User: The target is CcmA, an integral membrane protein involved in cell shape determination, from Bacteroidales.

Target sequence: MLGKKKNEDYSAKAVKVSADGLTTIAQGTIVTGTVTVEGNLRLDGTVDGNISCKGKVVIGPQGKIKGDITCDAAVLHGMLQGDIHVTEELIMKSGCIMNGDVYTCKLEIESKARFNGTCNTTEKSMPVEGKAALSGKHAQEG

Starting binder: GLVLSFSGGEPVSFTSPEELRRILRNYRKIRIRTEDKDDQEYFVLRFRKNPKDPEKILRVYFDKDGKLKAEEQ

Structure prediction before any mutation:
């Protein structure tokens, strides 16, 4: 609205990255440590550490995670060794390998997926119904 | 409750597809292990309502036609 073109000049948002922006970690990339993403994440590389994502995580067939993931929704094609906390739904696609515990409201498992661990109901922690959009994103209700 | 579903074929259950989903939703924690036997992938589900209850075991798999099957043991 300040005269900026919406499509190309979301400067306020571009400066902070749009809320549904996509972060991609390409095949061959190795990250050790914590990955924090405000929007959505596509992972085709390797992460040794934890992922905290406010949006959706898609772990591609080449993606490999050793560590824990927290996100709103996830689709796993690749490999996860560790625990995953998903506010809404996790889908384990054919060919995936999941070793660890799942905390979610809904889990779908396709044929040819491999899962070894536990599936646990999350209480309605406040995804803040609202999606919290707080910056702790959960520092506030609603 | 937890909504746990398996996809990749016609729904089947050891009694009915919806009854299986309803039963599993009553459990807060389900242990799942993928096992292979004779080129058949199985999901072995272990669950109980209370720690003192006997553990229930279901073997879930997709048959050669892609249909979901479950065997209680």
């Amino acid at each position: 609205m300040l005269g900026k073109k919406k499509n190309e000049d979301y400067s306020a948002k571009a400066v902070k990255v749009s809320a549904d922006g996509l972060t991609t970690i390409a095949q061959g990339t190795i990250v050790t440590g914590t990955v924090t993403v405000e929007g959505n994440l596509r992972l085709d590389g390797t992460v040794d550490g934890n992922i905290s994502c406010k949006g959706k995580v898609v772990i591609g067939p080449q993606g490999k995670i050793k560590g824990d993931i927290t996100c709103d929704a996830a689709v796993l094609h690749g490999m996860l060794q560790g625990d995953i906390h998903v506010t809404e739904e996790l889908i384990m696609k054919s060919g995936c390998i999941m070793n660890g515990d799942v905390y979610t409201c809904k889990l779908e498992i396709e044929s040819k997926a491999r899962f070894n661990g536990t599936c646990n109901t999350t209480e309605k922690s406040m995804p803040v119904e609202g999606k919290a959009a707080l910056s702790g994103k959960h520092a506030q209700e609603g | 409750g937890l909504v746990l579903s398996f996809s990749g074929g016609e729904p089947v259950s050891f009694t009915s597809p919806e009854e299986l989903r309803r039963i599993l939703r009553n459990y807060r924690k389900i242990r799942i292990r993928t096992e292979d036997k004779d080129d058949q992938e199985y999901f072995v589900l272990r669950f109980r309502k209370n720690p003192k209850d006997p553990e229930k075991i279901l073997r879930v798999y997709f048959d050669k036609d892609g249909k979901l099957k479950a065997e209680e043991q």

Expert: All structures and binding effects discussed here are predictions, not measurements.

User: What does R28Q do in the binder?

Expert: Computed binding stays about level, so the starting design remains the baseline. Both side chains let this loop position form a backbone hydrogen bond with target T121. Glutamine adds packing against T121, with no evident benefit.

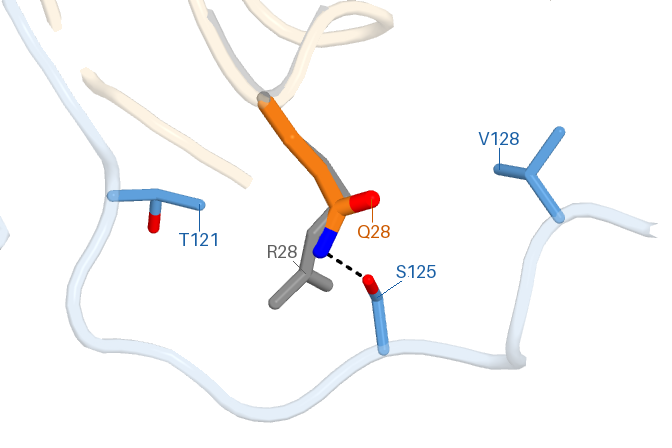
R28Q near target T121, S125 and V128, with the old side chain gray, the new one orange and target residues blue. These views use one predicted model apiece and draw its polar contacts as dashes; the text counts only contacts that most of the models share.

User: What about R22E?

Expert: It is predicted to stabilize the complex and joins the baseline. Neither arginine nor glutamate at this position in helix 1 keeps contact with the target, so contacts do not explain the gain from reversing the charge.

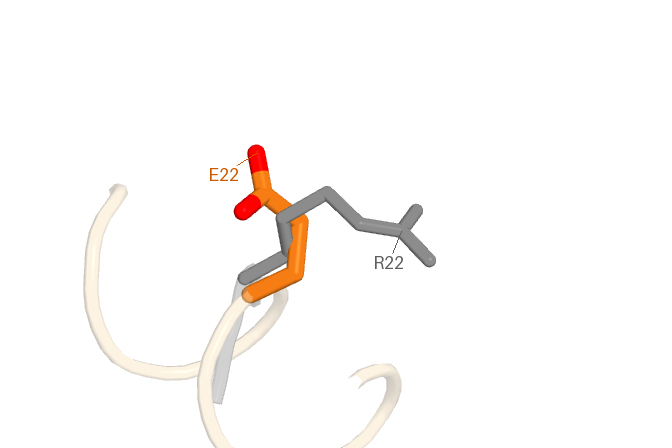
R22E, with no target residue near enough to show.

User: And L68Q?

Expert: Computed binding goes down, and leucine stays. This strand 5 position has no lasting target contact in either form. Elsewhere, binder R28 trades its backbone hydrogen bond to target T121 for packing, so the effect may be indirect.

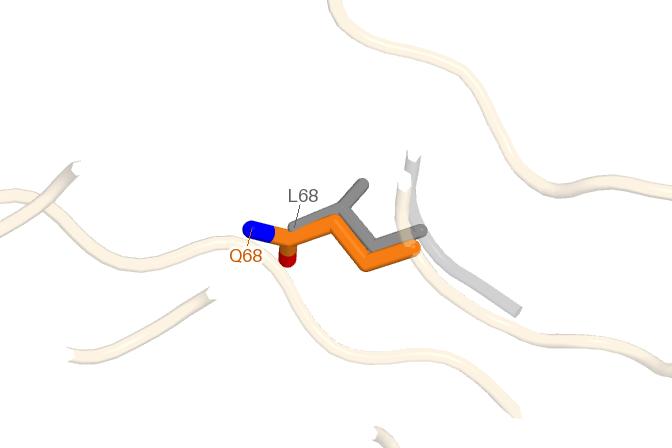
L68Q, with no target residue within drawing range.

User: How does P17F/E41H/F62E fare?

Expert: This variant is predicted to boost binding, and all three changes carry forward. On strand 4, E62 keeps phenylalanine's packing against target S111, adding a hydrogen bond to it and a salt bridge to target K112. On strand 3, H41 still touches target K112, now also meets R114, and hydrogen bonds to the backbone of A113 instead of K112. Binder F17, in helix 1, has no steady contact, like the proline before it.

An acid plausibly suits this polar, positively charged target loop better than a phenyl ring does, but no single change can take the credit.

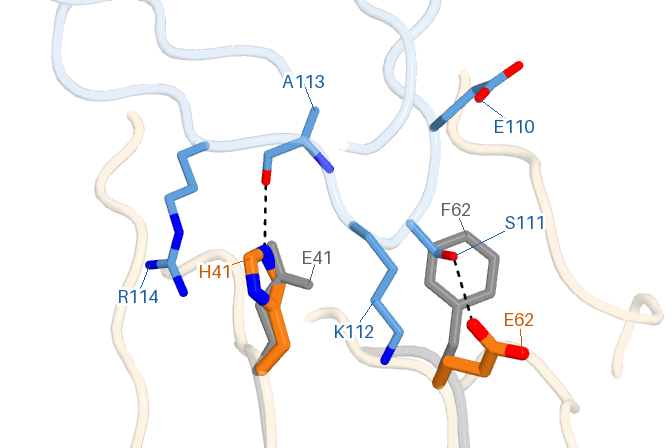
E41H/F62E beside target E110, S111, K112, A113 and R114.

User: What happens with R28N/T34V?

Expert: It is strongly disfavored by the calculation and is dropped. No reliable bound arrangement emerges. In the baseline, T34 on strand 2 rests against target R114 and hydrogen bonds with F115 and N116. Valine is similar in size but lacks the hydroxyl that reaches the F115 backbone. That loss may matter, although R28N could also contribute.

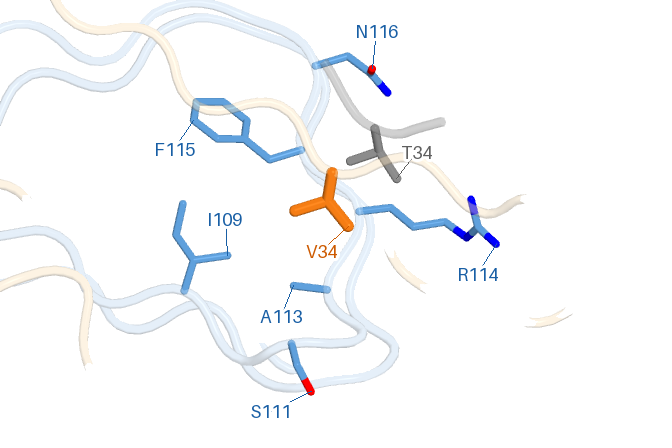
T34V overlaid on the baseline pose, near target A113, R114, F115 and N116.

User: What about V3F/K29Y/E62F?

Expert: It is predicted to diminish binding, so the baseline stands. In the binder's N-terminal loop, F3 makes the same contacts as valine with target C105, K106 and L107. Y29 on strand 2 keeps target T118 and adds packing against N120. Restoring F62, however, removes the hydrogen bond to target S111 and the salt bridge to K112, a plausible source of the decline.

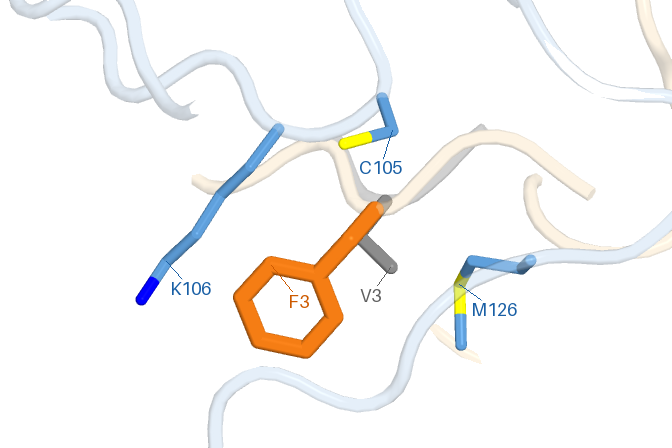
V3F beside target C105, K106 and M126.

User: And R28K?

Expert: The change is computed to be roughly neutral, and arginine stays. Lysine preserves both the backbone hydrogen bond and the packing with target T121. Together with R28Q, this suggests that the position accepts several long polar side chains.

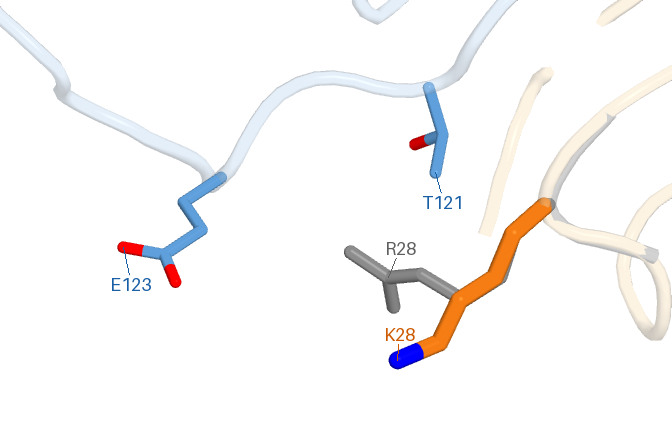
R28K beside target T121 and E123.

User: What does G1M do?

Expert: It is predicted to destabilize the complex and is not kept. The binder's first residue gives up its backbone hydrogen bond to target E123 and pairs with C105 and L107. The binder shifts, its V3 loses target C105, and its L2 loses target T104 and T121. The new bonds seem to come at the neighbors' expense.

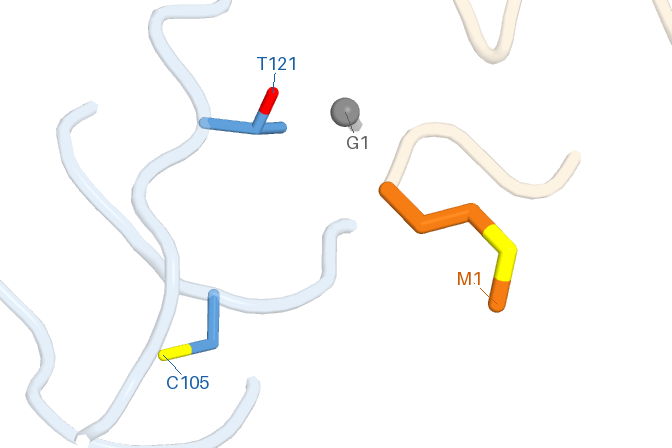
G1M near target C105 and T121, with the old binder overlaid on the new pose.

User: How about G9A/R28Y/D36S?

Expert: Computed binding drops sharply, leaving the baseline in place. The variant cannot be placed on the target with confidence. In the baseline, loop residue G9 grazes target S111, R28 pairs with target T121, and D36 on strand 2 forms a salt bridge with target R114. Serine cannot supply that charge, but its effect cannot be separated from the two loop changes.

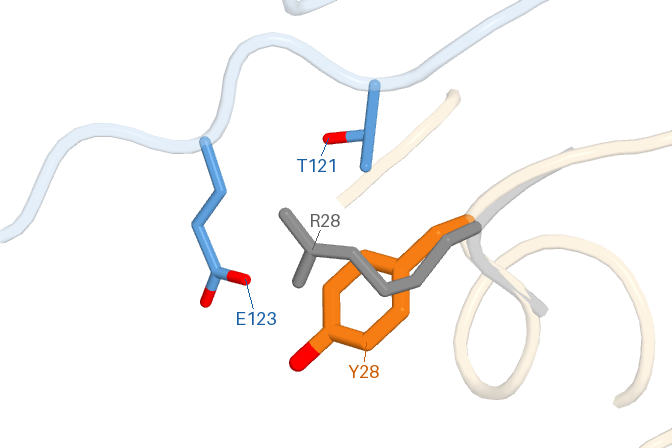
R28Y overlaid on the baseline pose, near target T121 and E123.

User: What comes of S7F/F43Y/E62G?

Expert: It is computed to be highly unfavorable and is set aside. In the binder's loop, S7 hydrogen bonds with target E108, I109 and S111, whereas F7 holds none of them. G62 gives up target S111 and K112. On strand 3, Y43 gains hydrogen bonds to the target backbone at E110, S111 and A113, but the binder moves, and these gains apparently fail to cover the losses.

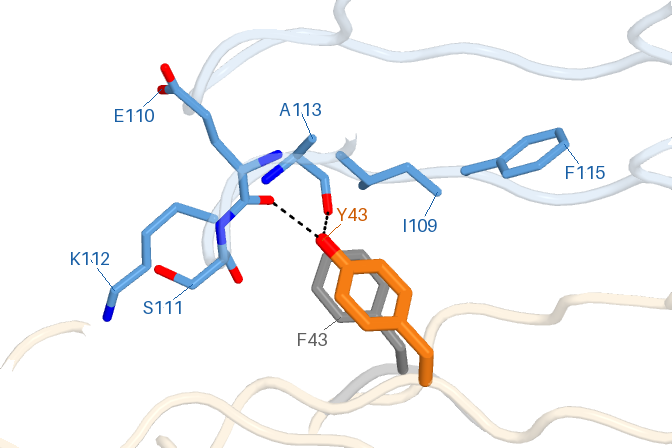
F43Y among target I109, E110, S111, K112, A113 and F115.

User: And S7H/I30L/I32M?

Expert: This variant is predicted to diminish binding greatly, so none of it is kept. H7 retains the backbone pairing with target I109 but loses E108 and S111. On strand 2, L30 and M32 preserve the pairing with target C119 and G117, and methionine touches I109 as well as F115. Nearby, binder T34 loses its bond to target N116. Either the loop's lost bonds or the replacement of two strand-favoring isoleucines could be responsible.

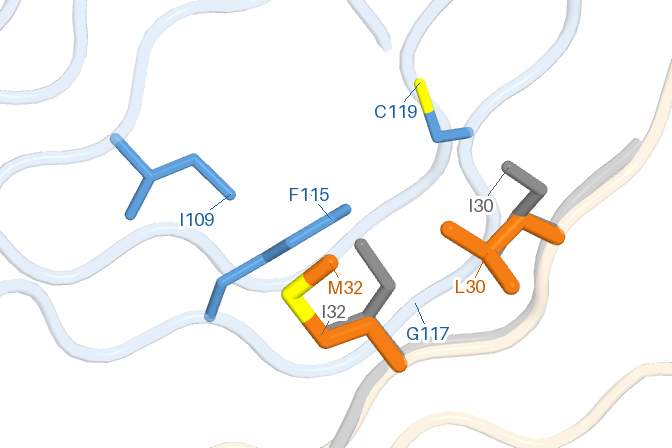
I30L/I32M beside target I109, F115, G117 and C119.

User: What about F6L/E62T?

Expert: The calculation disfavors it, and the baseline holds. Loop residue F6 lies against target I109, a contact the smaller leucine does not maintain. T62 only brushes target S111, without glutamate's hydrogen bond or its salt bridge to target K112. The binder also shifts, and both losses may contribute.

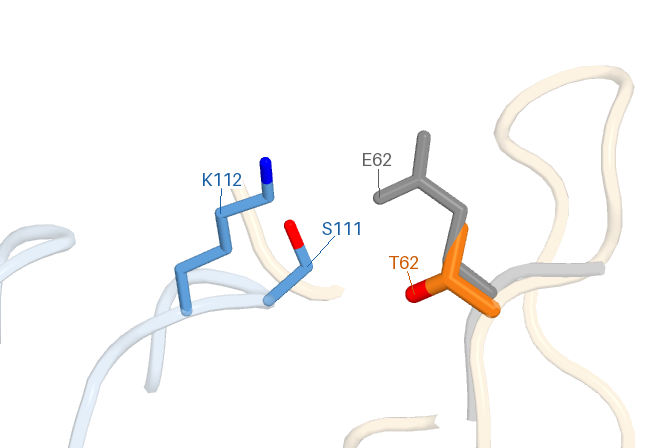
E62T beside target S111 and K112.

User: How does T34Q/E62L do?

Expert: It is predicted to destabilize the complex severely and is discarded. There is no dependable pose to inspect. Leucine cannot reproduce glutamate's polar bonds with target S111 and K112, and glutamine may be too long to replace threonine against the target F115 backbone.

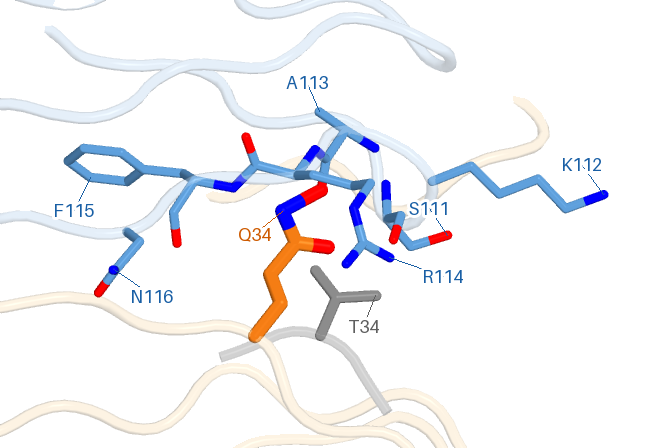
T34Q near target S111 through N116.

User: What happens with L2K/E18K?

Expert: Computed binding goes up, and this variant becomes the baseline. In helix 1, E18 has no steady target contact, but K18 forms a salt bridge with target E89 and meets E108 through packing and a backbone hydrogen bond. In the loop, K2 abandons leucine's packing against target T104, C119 and T121.

The binder settles differently, bringing its F17 against target L107 and I109, while its E62 no longer bridges to target K112. The helix appears to take over a surface from the N-terminal loop. Attraction to the acidic patch, release of the loop, or both could drive this.

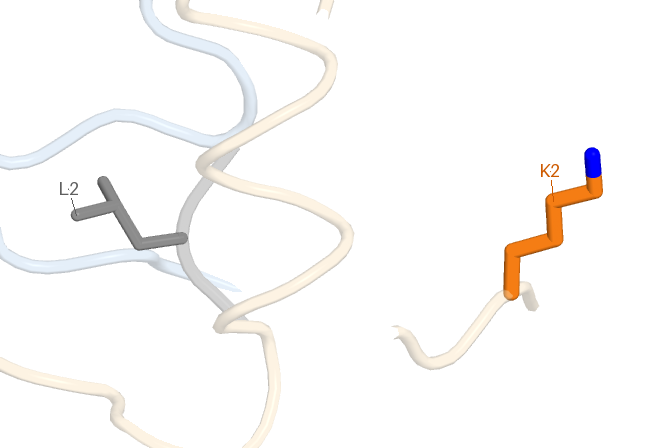
L2K, with the old binder overlaid on the new pose and no target residue near enough to show.

User: What about F17Y/I30W/E62N?

Expert: It is computed to be unfavorable and is not adopted. Y17 loses phenylalanine's contacts with target L107, E108 and I109, and binder K18 loses target E89 and E108, while the N-terminal loop returns to L107. W30 adds packing against target C119, and N62 touches target S111 without a hydrogen bond. Tyrosine's hydroxyl may suit the nonpolar patch poorly, though this variant does not isolate it.

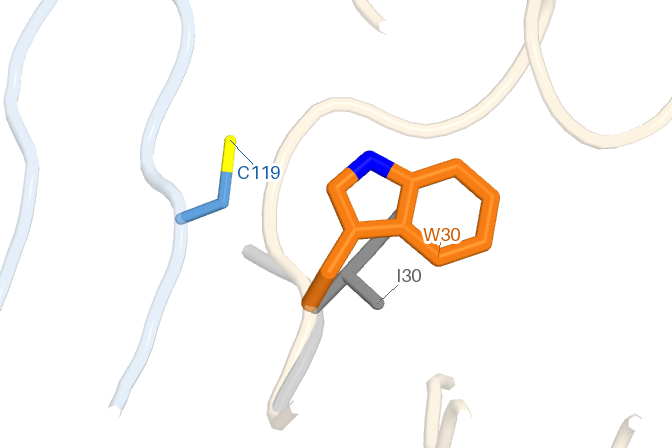
I30W beside target C119.

User: And K29N/R33Q?

Expert: Computed binding falls, so both strand 2 residues stay as they are. N29 exchanges lysine's packing against target T118 for a hydrogen bond to N120. Binder position 33 only skims target F115 and N116 either way. The lost packing or the removal of two positive charges might outweigh the new bond.

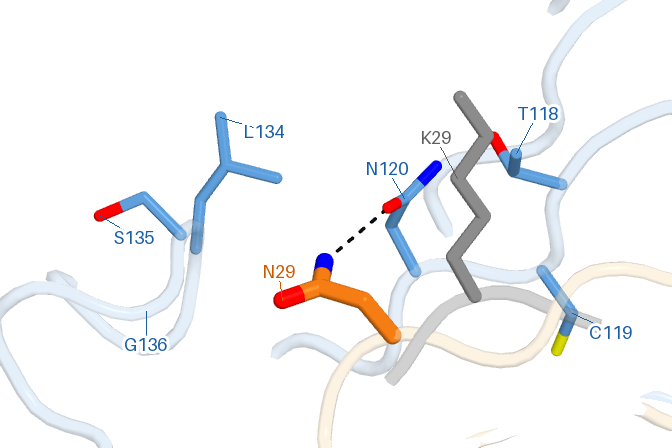
K29N near target T118, C119 and N120.

User: What does F17R/R33V/T34S do?

Expert: The calculation disfavors it heavily, and the baseline is unchanged. R17 loses the hold on target L107 and I109, the binder moves, and its K18 separates from target E89 and E108. S34 keeps threonine's contacts, and V33 remains marginal. This points toward a charged residue being a poor match for the nonpolar patch, without proving it.

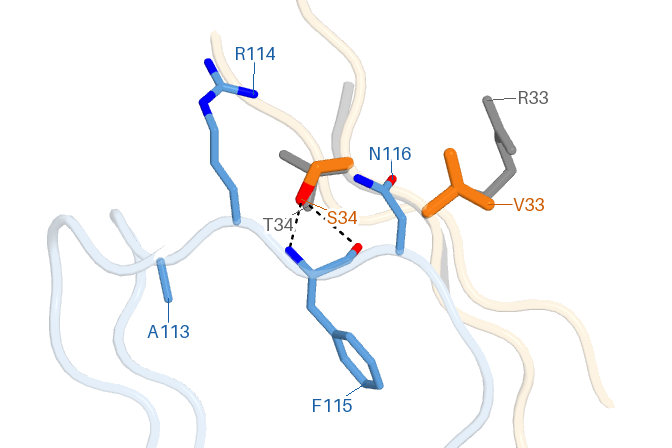
R33V/T34S beside target A113, R114, F115 and N116.

User: How about K29N/F43H/V44I?

Expert: It is predicted to diminish binding by a wide margin and is not carried forward. H43 replaces phenylalanine's packing against target I109, S111 and A113 with a hydrogen bond to the S111 backbone, which binder H41 loses. N29 again swaps target T118 for N120, and position 44 on strand 3 stays out of contact. Lost hydrophobic packing at binder position 43 is a likely contributor.

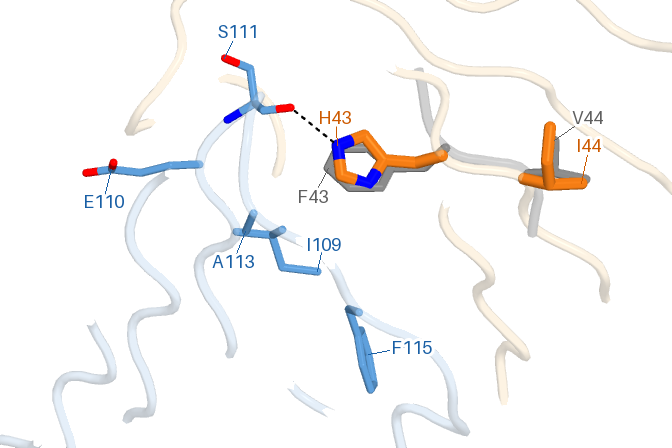
F43H/V44I near target I109, E110, S111, A113 and F115.

User: Which design is best overall, and what does this target want from a binder?

Expert: The best carries L2K/P17F/E18K/R22E/E41H/F62E. Its computed binding is far above that of the start, and its interface is predicted with confidence.

Final binder: GKVLSFSGGEPVSFTSFKELREILRNYRKIRIRTEDKDDQHYFVLRFRKNPKDPEKILRVYEDKDGKLKAEEQ

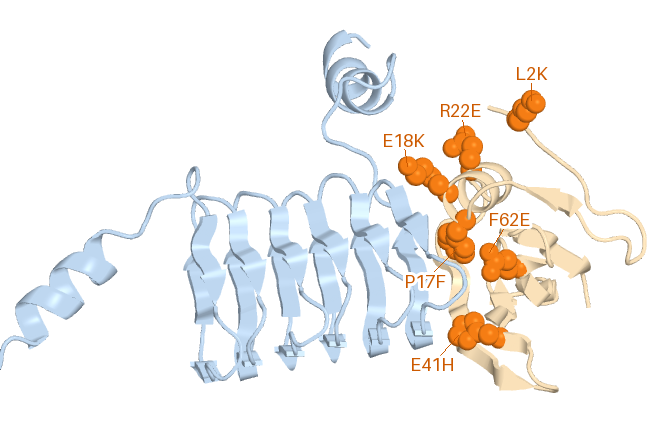
The whole complex, with the target pale blue, the binder pale orange and side chains that differ from the start as orange spheres.

The predictions favor a binder strand paired along the target from F115 to T121, through the backbones of binder R28, I30, I32 and T34. Long side chains at binder K29 and R31 cover target T118, hydrophobic I32 meets target F115, and the small hydroxyl-bearing T34 bonds to that residue's backbone.

They also favor nonpolar rings at binder F17 and F43, which together cover target L107, I109 and A113. Complementary polar groups surround them: binder K18 pairs with target E89, R28 with target E123, and D36 with target R114, while binder H41 and E62 hydrogen bond to the target loop around S111.

The calculation disfavors variants that put more polar residues at binder positions 17 or 43, remove the hydroxyl at 34, or replace K29, D36 or E62, although all of that evidence comes from combined changes. Adding a new hydrogen bond while giving up established packing is often predicted to be a poor trade.